# Fitting a nanobody to 7,8-dihydroneopterin aldolase

How does a protein grip a greasy patch that has charges all around it? Burying hydrocarbon is favorable, but stripping water from a charge is costly unless a partner takes its place. This site on 7,8-dihydroneopterin aldolase from Bacillales poses that problem, with leucines, valine and prolines lying among glutamates and an arginine.

The target: MDKIFVEGMRFYGYHGAYRAENELGQRFNADVVLEMDTRNAASTDELEDTVNYALVYSLAQEIIEGDAVQLVETLANRLADRLLEVFPPVQGVTVKVTKPDPPIHGHYNAVAVEVSRERRRNEH

The starting nanobody, our binder: EVQLVESGGGVVQPGGSLRLSCVASRIGYRLEVVAWYRQTPGNQRDWLATITLDGQKWYADSVKGRFTVSRDNAKNTVYLQMNSLRPEDTALYYCRDLIRGYWGQGTLVTVSS

Predicted starting complex, target first:
Amino acid sequence: MDKIFVEGMRFYGYHGAYRAENELGQRFNADVVLEMDTRNAASTDELEDTVNYALVYSLAQEIIEGDAVQLVETLANRLADRLLEVFPPVQGVTVKVTKPDPPIHGHYNAVAVEVSRERRRNEH
Amino acid sequence: EVQLVESGGGVVQPGGSLRLSCVASRIGYRLEVVAWYRQTPGNQRDWLATITLDGQKWYADSVKGRFTVSRDNAKNTVYLQMNSLRPEDTALYYCRDLIRGYWGQGTLVTVSS
């Protein structure tokens, strides 16, 4: 299955289980991979046969810069589900949401959650 | 709080046509990605069509060729034109804002002799 990547989206949000996260906020990154057959779009050269990347960004922004939730898992799962709803030609999605500067003790680059969803196998 | 409002439902004979409209309750709220669904009692909502702000459109196979989704950006309104209506098209029809997840309350379409 062909893949479309929308990577390196950067947001600021107030998600987290700690009060300080909810009050001060922090950066969140999102990476999205959409799985669809691109051959029809390539043969027609029509925008309506592929995914508008600006809509992927808008949807990620609405979720990640919207109302605060406690878990990054919640953000990743919501975005994955919504991407399948918005783009009927997409057969699968992978969403990774990253906290680059998590307020936890230790020395690491980031913490992240990645989720994958597939549209049902024998559906259009 | 924003509410979507559907209108244009009613009773029509088989073979007839109806045009549904979808608007937002708040002035200044821009509909970006809107989808139409329908629901019969005891069943899940069925996706029918989606339209984006820049005019991309998708249709379910069950309505392709009979239903057309469109929008008038000056009026911030999305339409569903339903032609060649059949008794099995009888349902409660909903619009949904797919970016923010808002639903309307639905408009009833009845297709009967």
């Amino acid at each position: 299955m062909d893949k479309i990547f929308v990577e390196g989206m950067r947001f600021y949000g107030y998600h987290g289980a700690y009060r300080a996260e909810n009050e001060l906020g922090q950066r969140f990154n999102a990476d999205v991979v959409l799985e669809m057959d691109t051959r029809n779009a390539a043969s027609t050269d029509e925008l309506e046969d592929t995914v508008n990347y600006a809509l992927v960004y808008s949807l990620a922004q609405e979720i990640i810069e919207g109302d605060a939730v406690q878990l990054v898992e919640t953000l990743a799962n919501r975005l994955a589900d919504r991407l399948l709803e918005v783009f009927p030609p997409v057969q699968g999605v992978t969403v990774k949401v990253t906290k680059p500067d998590p307020p936890i003790h230790g020395h690491y680059n980031a913490v992240a959650v990645e989720v994958s969803r597939e549209r049902r196998r024998n559906e259009h | 709080e924003v509410q979507l409002v559907e209108s244009g439902g009613g009773v029509v004979q088989p073979g007839g046509s109806l045009r549904l409209s979808c608007v937002a309750s708040r002035i200044g709220y821009r509909l970006e990605v809107v989808a139409w669904y329908r629901q019969t009692p005891g069943n899940q909502r069925d996706w029918l069509a989606t339209i984006t702000l820049d005019g991309q459109k998708w249709y379910a196979d069950s309505v392709k060729g009979r239903f057309t989704v469109s929008r008038d950006n000056a009026k911030n309104t999305v339409y569903l034109q339903m032609n060649s209506l059949r008794p099995e098209d009888t349902a409660l029809y909903y619009c949904r804002d797919l970016i923010r997840g808002y639903w309307g309350q639905g408009t009833l379409v009845t297709v009967s002799s």

Numbering runs sequentially along each chain and follows no antibody scheme. All structures and binding effects here come from computation, and none has been measured.

## Q56A and R100K

With Q56A and R100K, does the binder become less sticky? No, it is predicted to become stickier, and both changes stay.

In CDR2, Ala56 gives up glutamine's hydrogen bonds to the target backbone at Leu47 and Thr50 but still rests against Glu48. In CDR3, Lys100 keeps arginine's salt bridge to target Glu62. Elsewhere, binder Glu32 gains contacts with target Leu55 and Ser58, and binder Val33 with target Val86, while binder Ile99 loses a backbone hydrogen bond to target Arg82. Perhaps the loops settle more snugly overall.

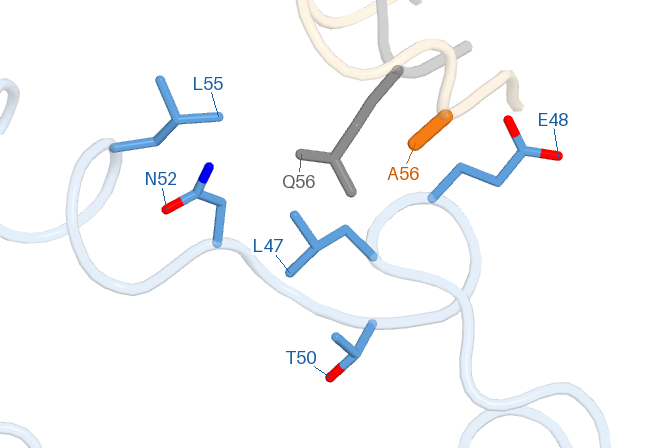
Q56A, with the old side chain gray, the new one orange, and target residues including Leu47, Glu48 and Thr50 blue. These views use one predicted model apiece and draw its polar contacts as dashes; the description keeps to bonds found in a majority of the models.

## R96K and I99Q

Is the R96K and I99Q variant a stronger or weaker binder than the best design so far? Weaker, by prediction, so we drop it.

Lys96 keeps the salt bridge to target Glu85 and avoids arginine's closeness to the like charge of target Arg82. Gln99 trades isoleucine's packing against target Ser58 and Leu59 for hydrogen bonds to Ser58 and Arg82, and binder Glu32 loses its contacts. The new bonds may not repay the lost packing.

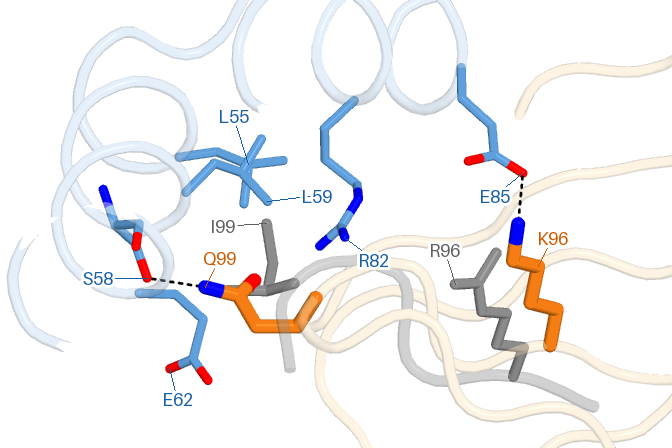
R96K and I99Q near target Ser58, Leu59, Arg82 and Glu85.

## G101E

Would G101E help or hurt the interaction? It is predicted to help greatly, and we keep it.

Gly101 in CDR3 has no steady partner, whereas glutamate lies against target Arg82 and forms a salt bridge. Binder Trp58 also gains contact with target Phe87, though binder Tyr37 loses a hydrogen bond to target Glu85. The acid probably offsets the positive charge gathered where target Arg82 meets binder Arg96.

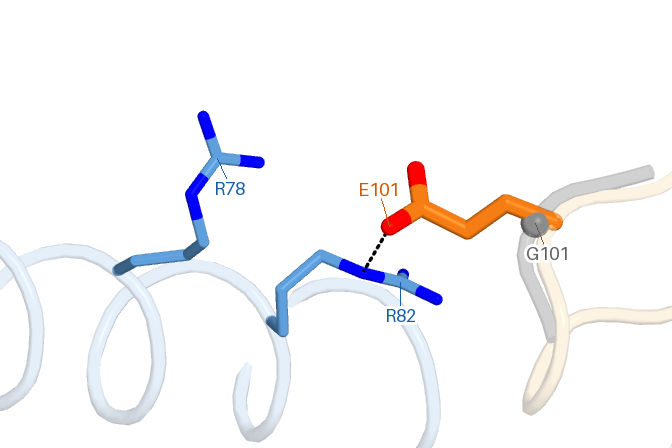
G101E beside target Arg78 and Arg82.

## T50L and W58I

Do T50L and W58I make the binder less sticky? Yes, far less in the prediction, and neither stays.

Before the changes, binder Thr50 only grazes target Val86, while Trp58 covers target Phe87, Pro88 and Pro89. Afterward, the binder cannot be placed reliably. Aromatic faces stack well on prolines, so losing tryptophan is a plausible cause, although Leu50 may contribute.

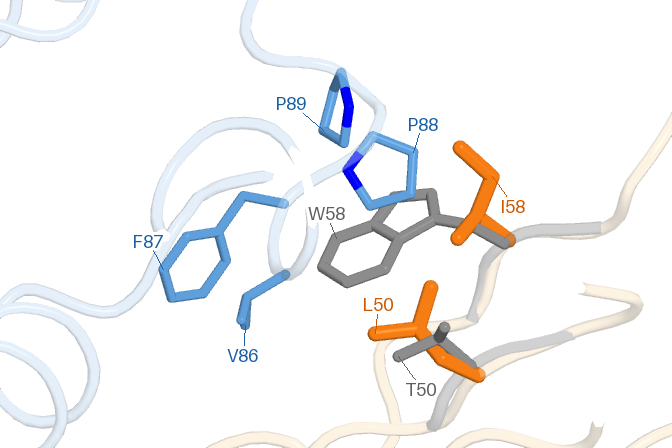
T50L and W58I laid onto the earlier design's pose, near target Val86, Phe87, Pro88 and Pro89.

## T52Y and K100H

Is binding stronger or weaker with T52Y and K100H? It is computed to be much weaker, so we discard both.

Tyr52 keeps threonine's contact with target Leu55, reaches Phe87 and hydrogen-bonds to the Val86 backbone. But His100, usually neutral, loses lysine's salt bridge to target Glu62, and binder Glu32 and Val33 shed contacts. Lost charge, added bulk or both could be responsible.

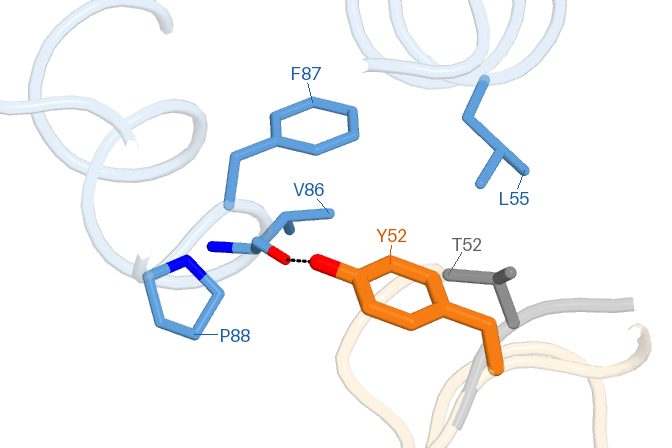
T52Y among target Leu55, Val86, Phe87 and Pro88.

## T52K and E101Q

Would T52K with E101Q help or hurt? The pair is predicted to hurt badly and is left behind.

No dependable bound structure emerges. We can only reason from the old contacts: lysine brings a charge to where Thr52 meets greasy target Leu55, and glutamine removes the charge that pairs with target Arg82.

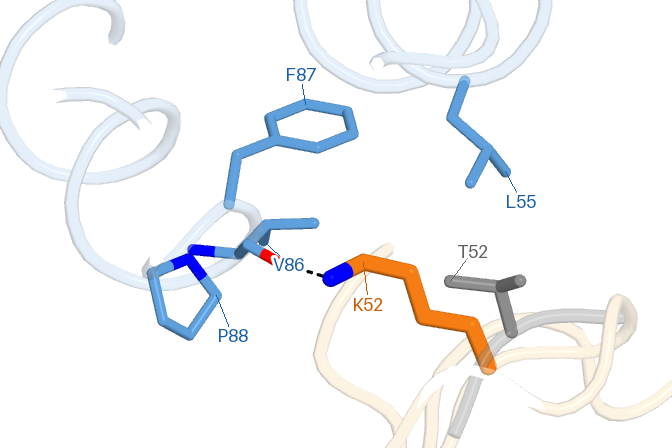
T52K near target Leu55, Val86 and Phe87.

## G55H and L98M

With G55H and L98M, does the binder lose stickiness? No, its predicted grip improves, and this becomes the best design so far.

Binder His55, like glycine, hardly reaches target Glu48. Met98 preserves leucine's backbone hydrogen bond to target Arg82 and its packing against Val86, and also lies against Glu85. Flexible methionine may follow this helix better, but the trial does not separate the changes.

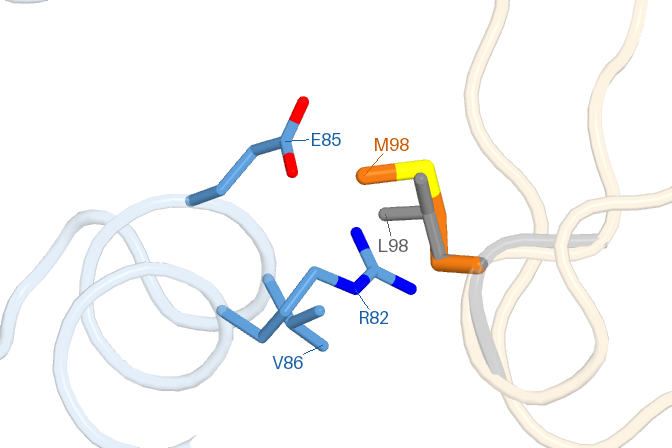
L98M beside target Arg82, Glu85 and Val86.

## L53I

Is the L53I variant stronger or weaker? Neither: predicted binding is about on par, so leucine stays.

Leu53 leans on target Leu55, while isoleucine, branched nearer the backbone, merely brushes it. That contact seems to be worth little.

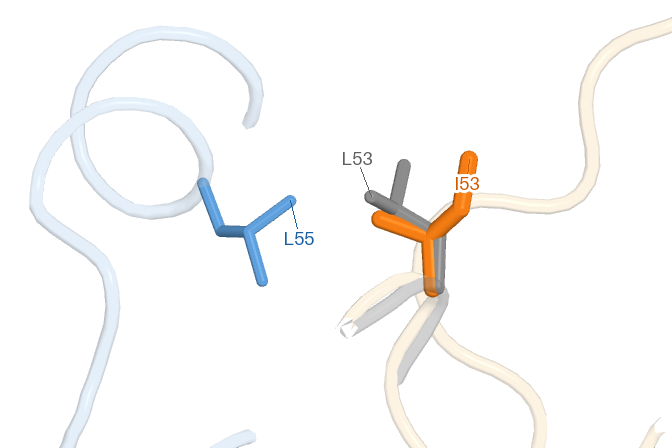
L53I beside target Leu55.

## E32V and A56V

Would E32V and A56V help or hurt? They hurt modelled binding, and we keep neither.

In CDR1, Glu32 lies against target Leu55 and hydrogen-bonds to Ser58. Valine's side chain cannot form that bond and scarcely meets the leucine. Val56 touches target Glu48 as alanine does, but binder Val33 and Asp54 lose packing against target Val86 and Leu47, respectively. Either change could be loosening the fit.

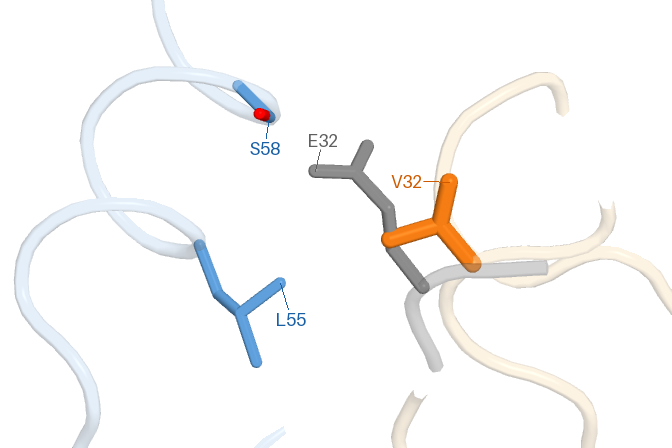
E32V near target Leu55 and Ser58.

## H55R

Does H55R make the binder less sticky? No, it is predicted to be about equally sticky, and histidine stays.

Arginine could in principle pair with target Glu48, but like histidine it only skims that residue. Without a salt bridge, the added charge apparently buys little.

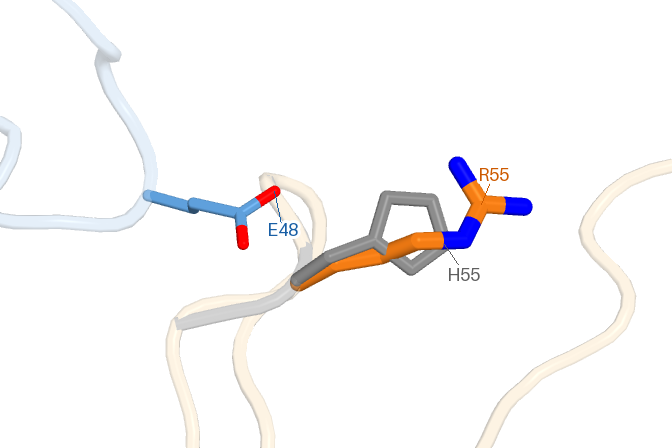
H55R near target Glu48.

## L53A

Is L53A stronger or weaker than the best design so far? About level in computed affinity, so we retain leucine.

Alanine has no lasting contact with the target. Giving up the packing against target Leu55 so cheaply suggests that binder position 53 bears little load.

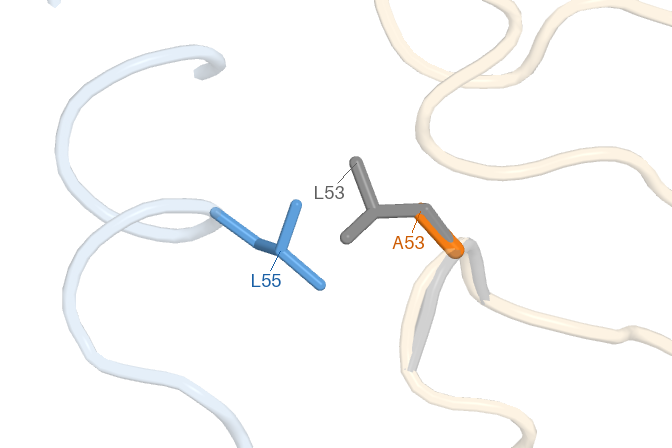
L53A near target Leu55.

## A56E and I99T

Would A56E and I99T help or hurt? They are expected to hurt severely, and both are dropped.

This variant has no trustworthy placement on the target. Glutamate replaces an alanine touching target Glu48, which could cause repulsion. Threonine also offers less hydrocarbon than isoleucine to target Ser58 and Leu59.

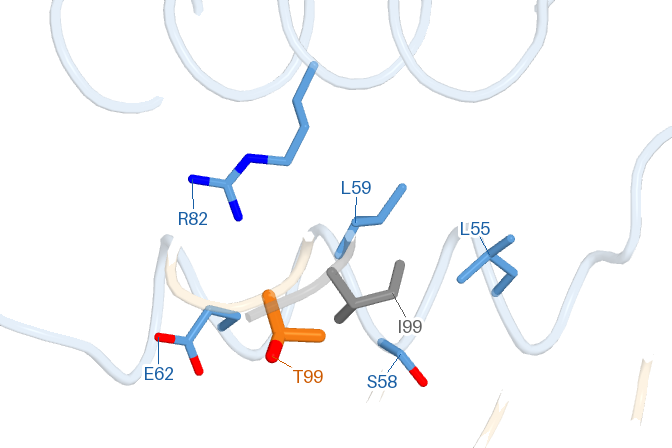
I99T near target Leu55, Ser58 and Leu59.

## D54S and I99Y

With D54S and I99Y, is the binder less sticky? Yes, much less by prediction, so neither stays.

Asp54 lies against target Leu47 and hydrogen-bonds to Asn52, while the shorter serine hardly reaches either. Tyr99 meets target Ser58 and Leu59 as isoleucine does, but binder Glu32 loses its contacts. The cost may come from both loops.

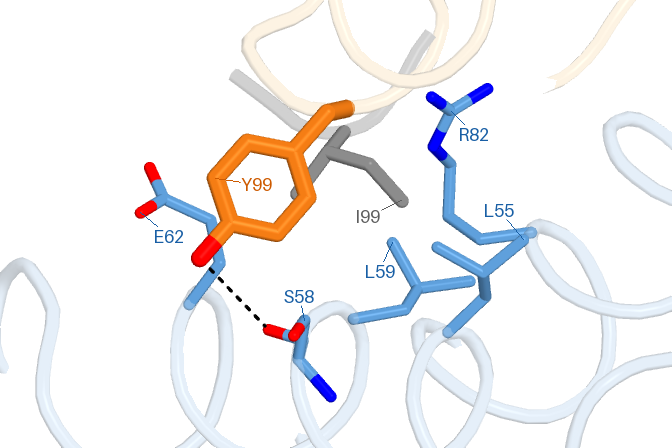
I99Y among target Ser58, Leu59 and Glu62.

## K100R

Is binding stronger or weaker with K100R? Neither, as computed, and lysine stays.

Both side chains form the salt bridge to target Glu62, though with arginine binder Glu32 loses its packing against target Leu55. Either positive group seems to serve. This reversal hints that Q56A drives the first trial's gain, although the surrounding design now differs.

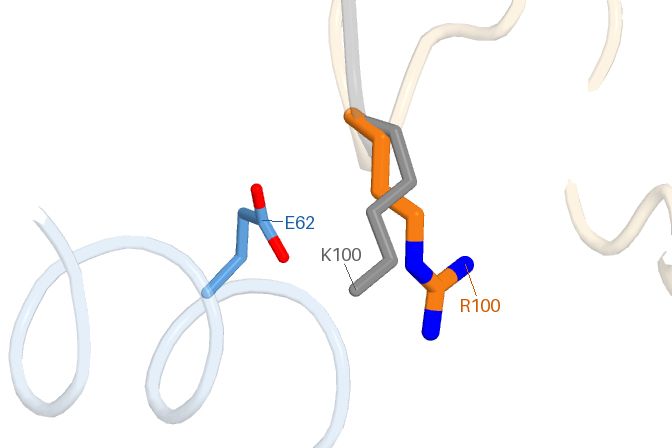
K100R beside target Glu62.

## D54M and W58N

Would D54M and W58N help or hurt? They hurt predicted binding greatly and are set aside.

The bound arrangement is too uncertain to read. Methionine cannot reproduce Asp54's hydrogen bond to target Asn52, and asparagine lacks the broad face that Trp58 lays across target Phe87, Pro88 and Pro89. Either loss could matter.

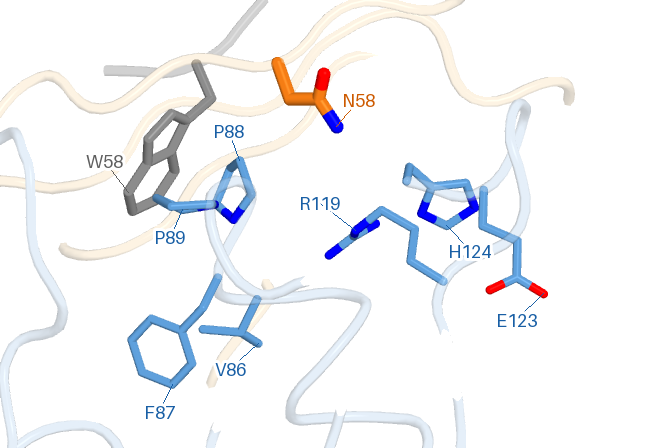
W58N near target Phe87, Pro88, Pro89 and His124.

## L53W

Does L53W leave the binder less sticky? No, modelled stickiness is about the same, and leucine remains.

Despite its size, tryptophan finds no steady contact to replace leucine's with target Leu55. Small and large side chains fare alike, suggesting a position at the rim.

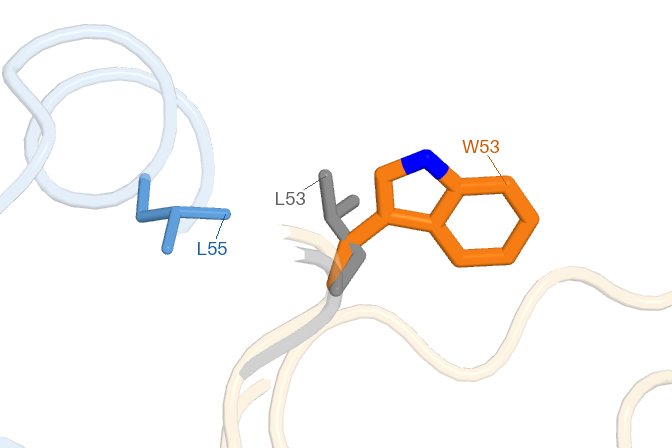
L53W near target Leu55.

## T52P and I99M

Is the T52P and I99M variant stronger or weaker? Far weaker in prediction, so we discard it.

Pro52 nearly loses threonine's contact with target Leu55, while Met99 still meets target Ser58 and Leu59. Binder Glu32 loses its contacts, and binder Asp54 no longer rests on target Leu47. Proline's constrained backbone may distort CDR2, though methionine could share the blame.

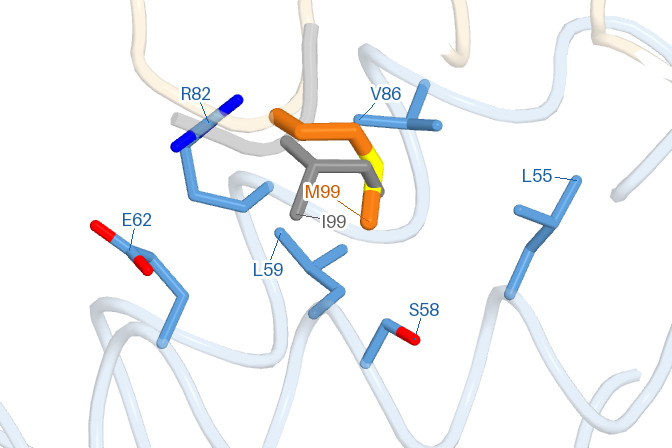
I99M among target Leu55, Ser58 and Leu59.

## I99W

Would I99W help or hurt? It is predicted to hurt a great deal, so isoleucine stays.

Tryptophan keeps the contacts with target Ser58 and Leu59, adds Leu55, Glu62 and Val86, and hydrogen-bonds to Ser58. Yet binder Glu32 and Val33 both lose their packing against target Leu55. The large ring probably gains its contacts at CDR1's expense.

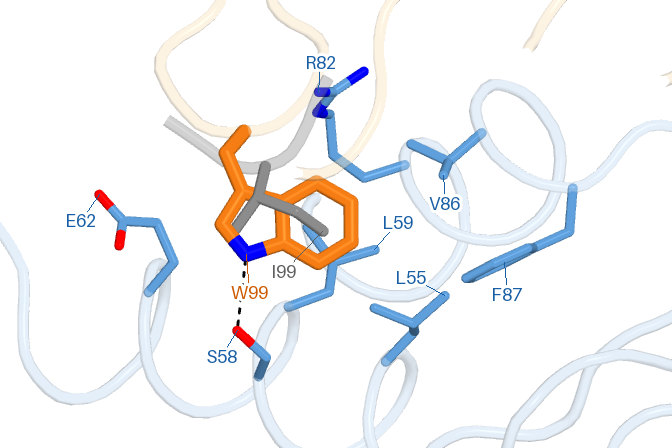
I99W among target Leu55, Ser58, Leu59, Glu62 and Val86.

## What does this target want?

The best design overall carries G55H, Q56A, L98M, R100K and G101E. It is predicted to bind far better than the start, with a confidently modelled interface.

Its sequence: EVQLVESGGGVVQPGGSLRLSCVASRIGYRLEVVAWYRQTPGNQRDWLATITLDHAKWYADSVKGRFTVSRDNAKNTVYLQMNSLRPEDTALYYCRDMIKEYWGQGTLVTVSS

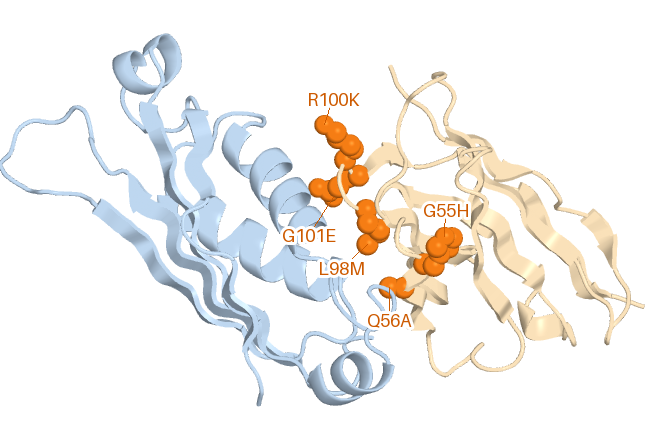
The final complex, with the target pale blue, the binder pale orange and the side chains that differ from the start as orange spheres.

The predictions favor matched charges in CDR3. The clearest case is binder Glu101 facing target Arg82, joined by lysine or arginine at 100 facing target Glu62, and Arg96 facing target Glu85.

They also favor well-fitted nonpolar packing: Met98 against target Glu85 and Val86, compact Ile99 against target Ser58 and Leu59, Val33 and Thr52 against target Leu55, and aromatic Trp58 over the target's prolines. Binder Glu32 and Asp54 supply hydrogen bonds, and a small alanine appears to suit position 56. Most of these preferences rest on paired changes or contacts alone, so they are less certain.

Binder positions 53 and 55 seem tolerant. Elsewhere, the predictions argue against bulk at 99 and, more tentatively, against replacing Thr52 or Trp58 or neutralizing positions 100 and 101. An extra contact is no bargain if it costs the neighbors theirs.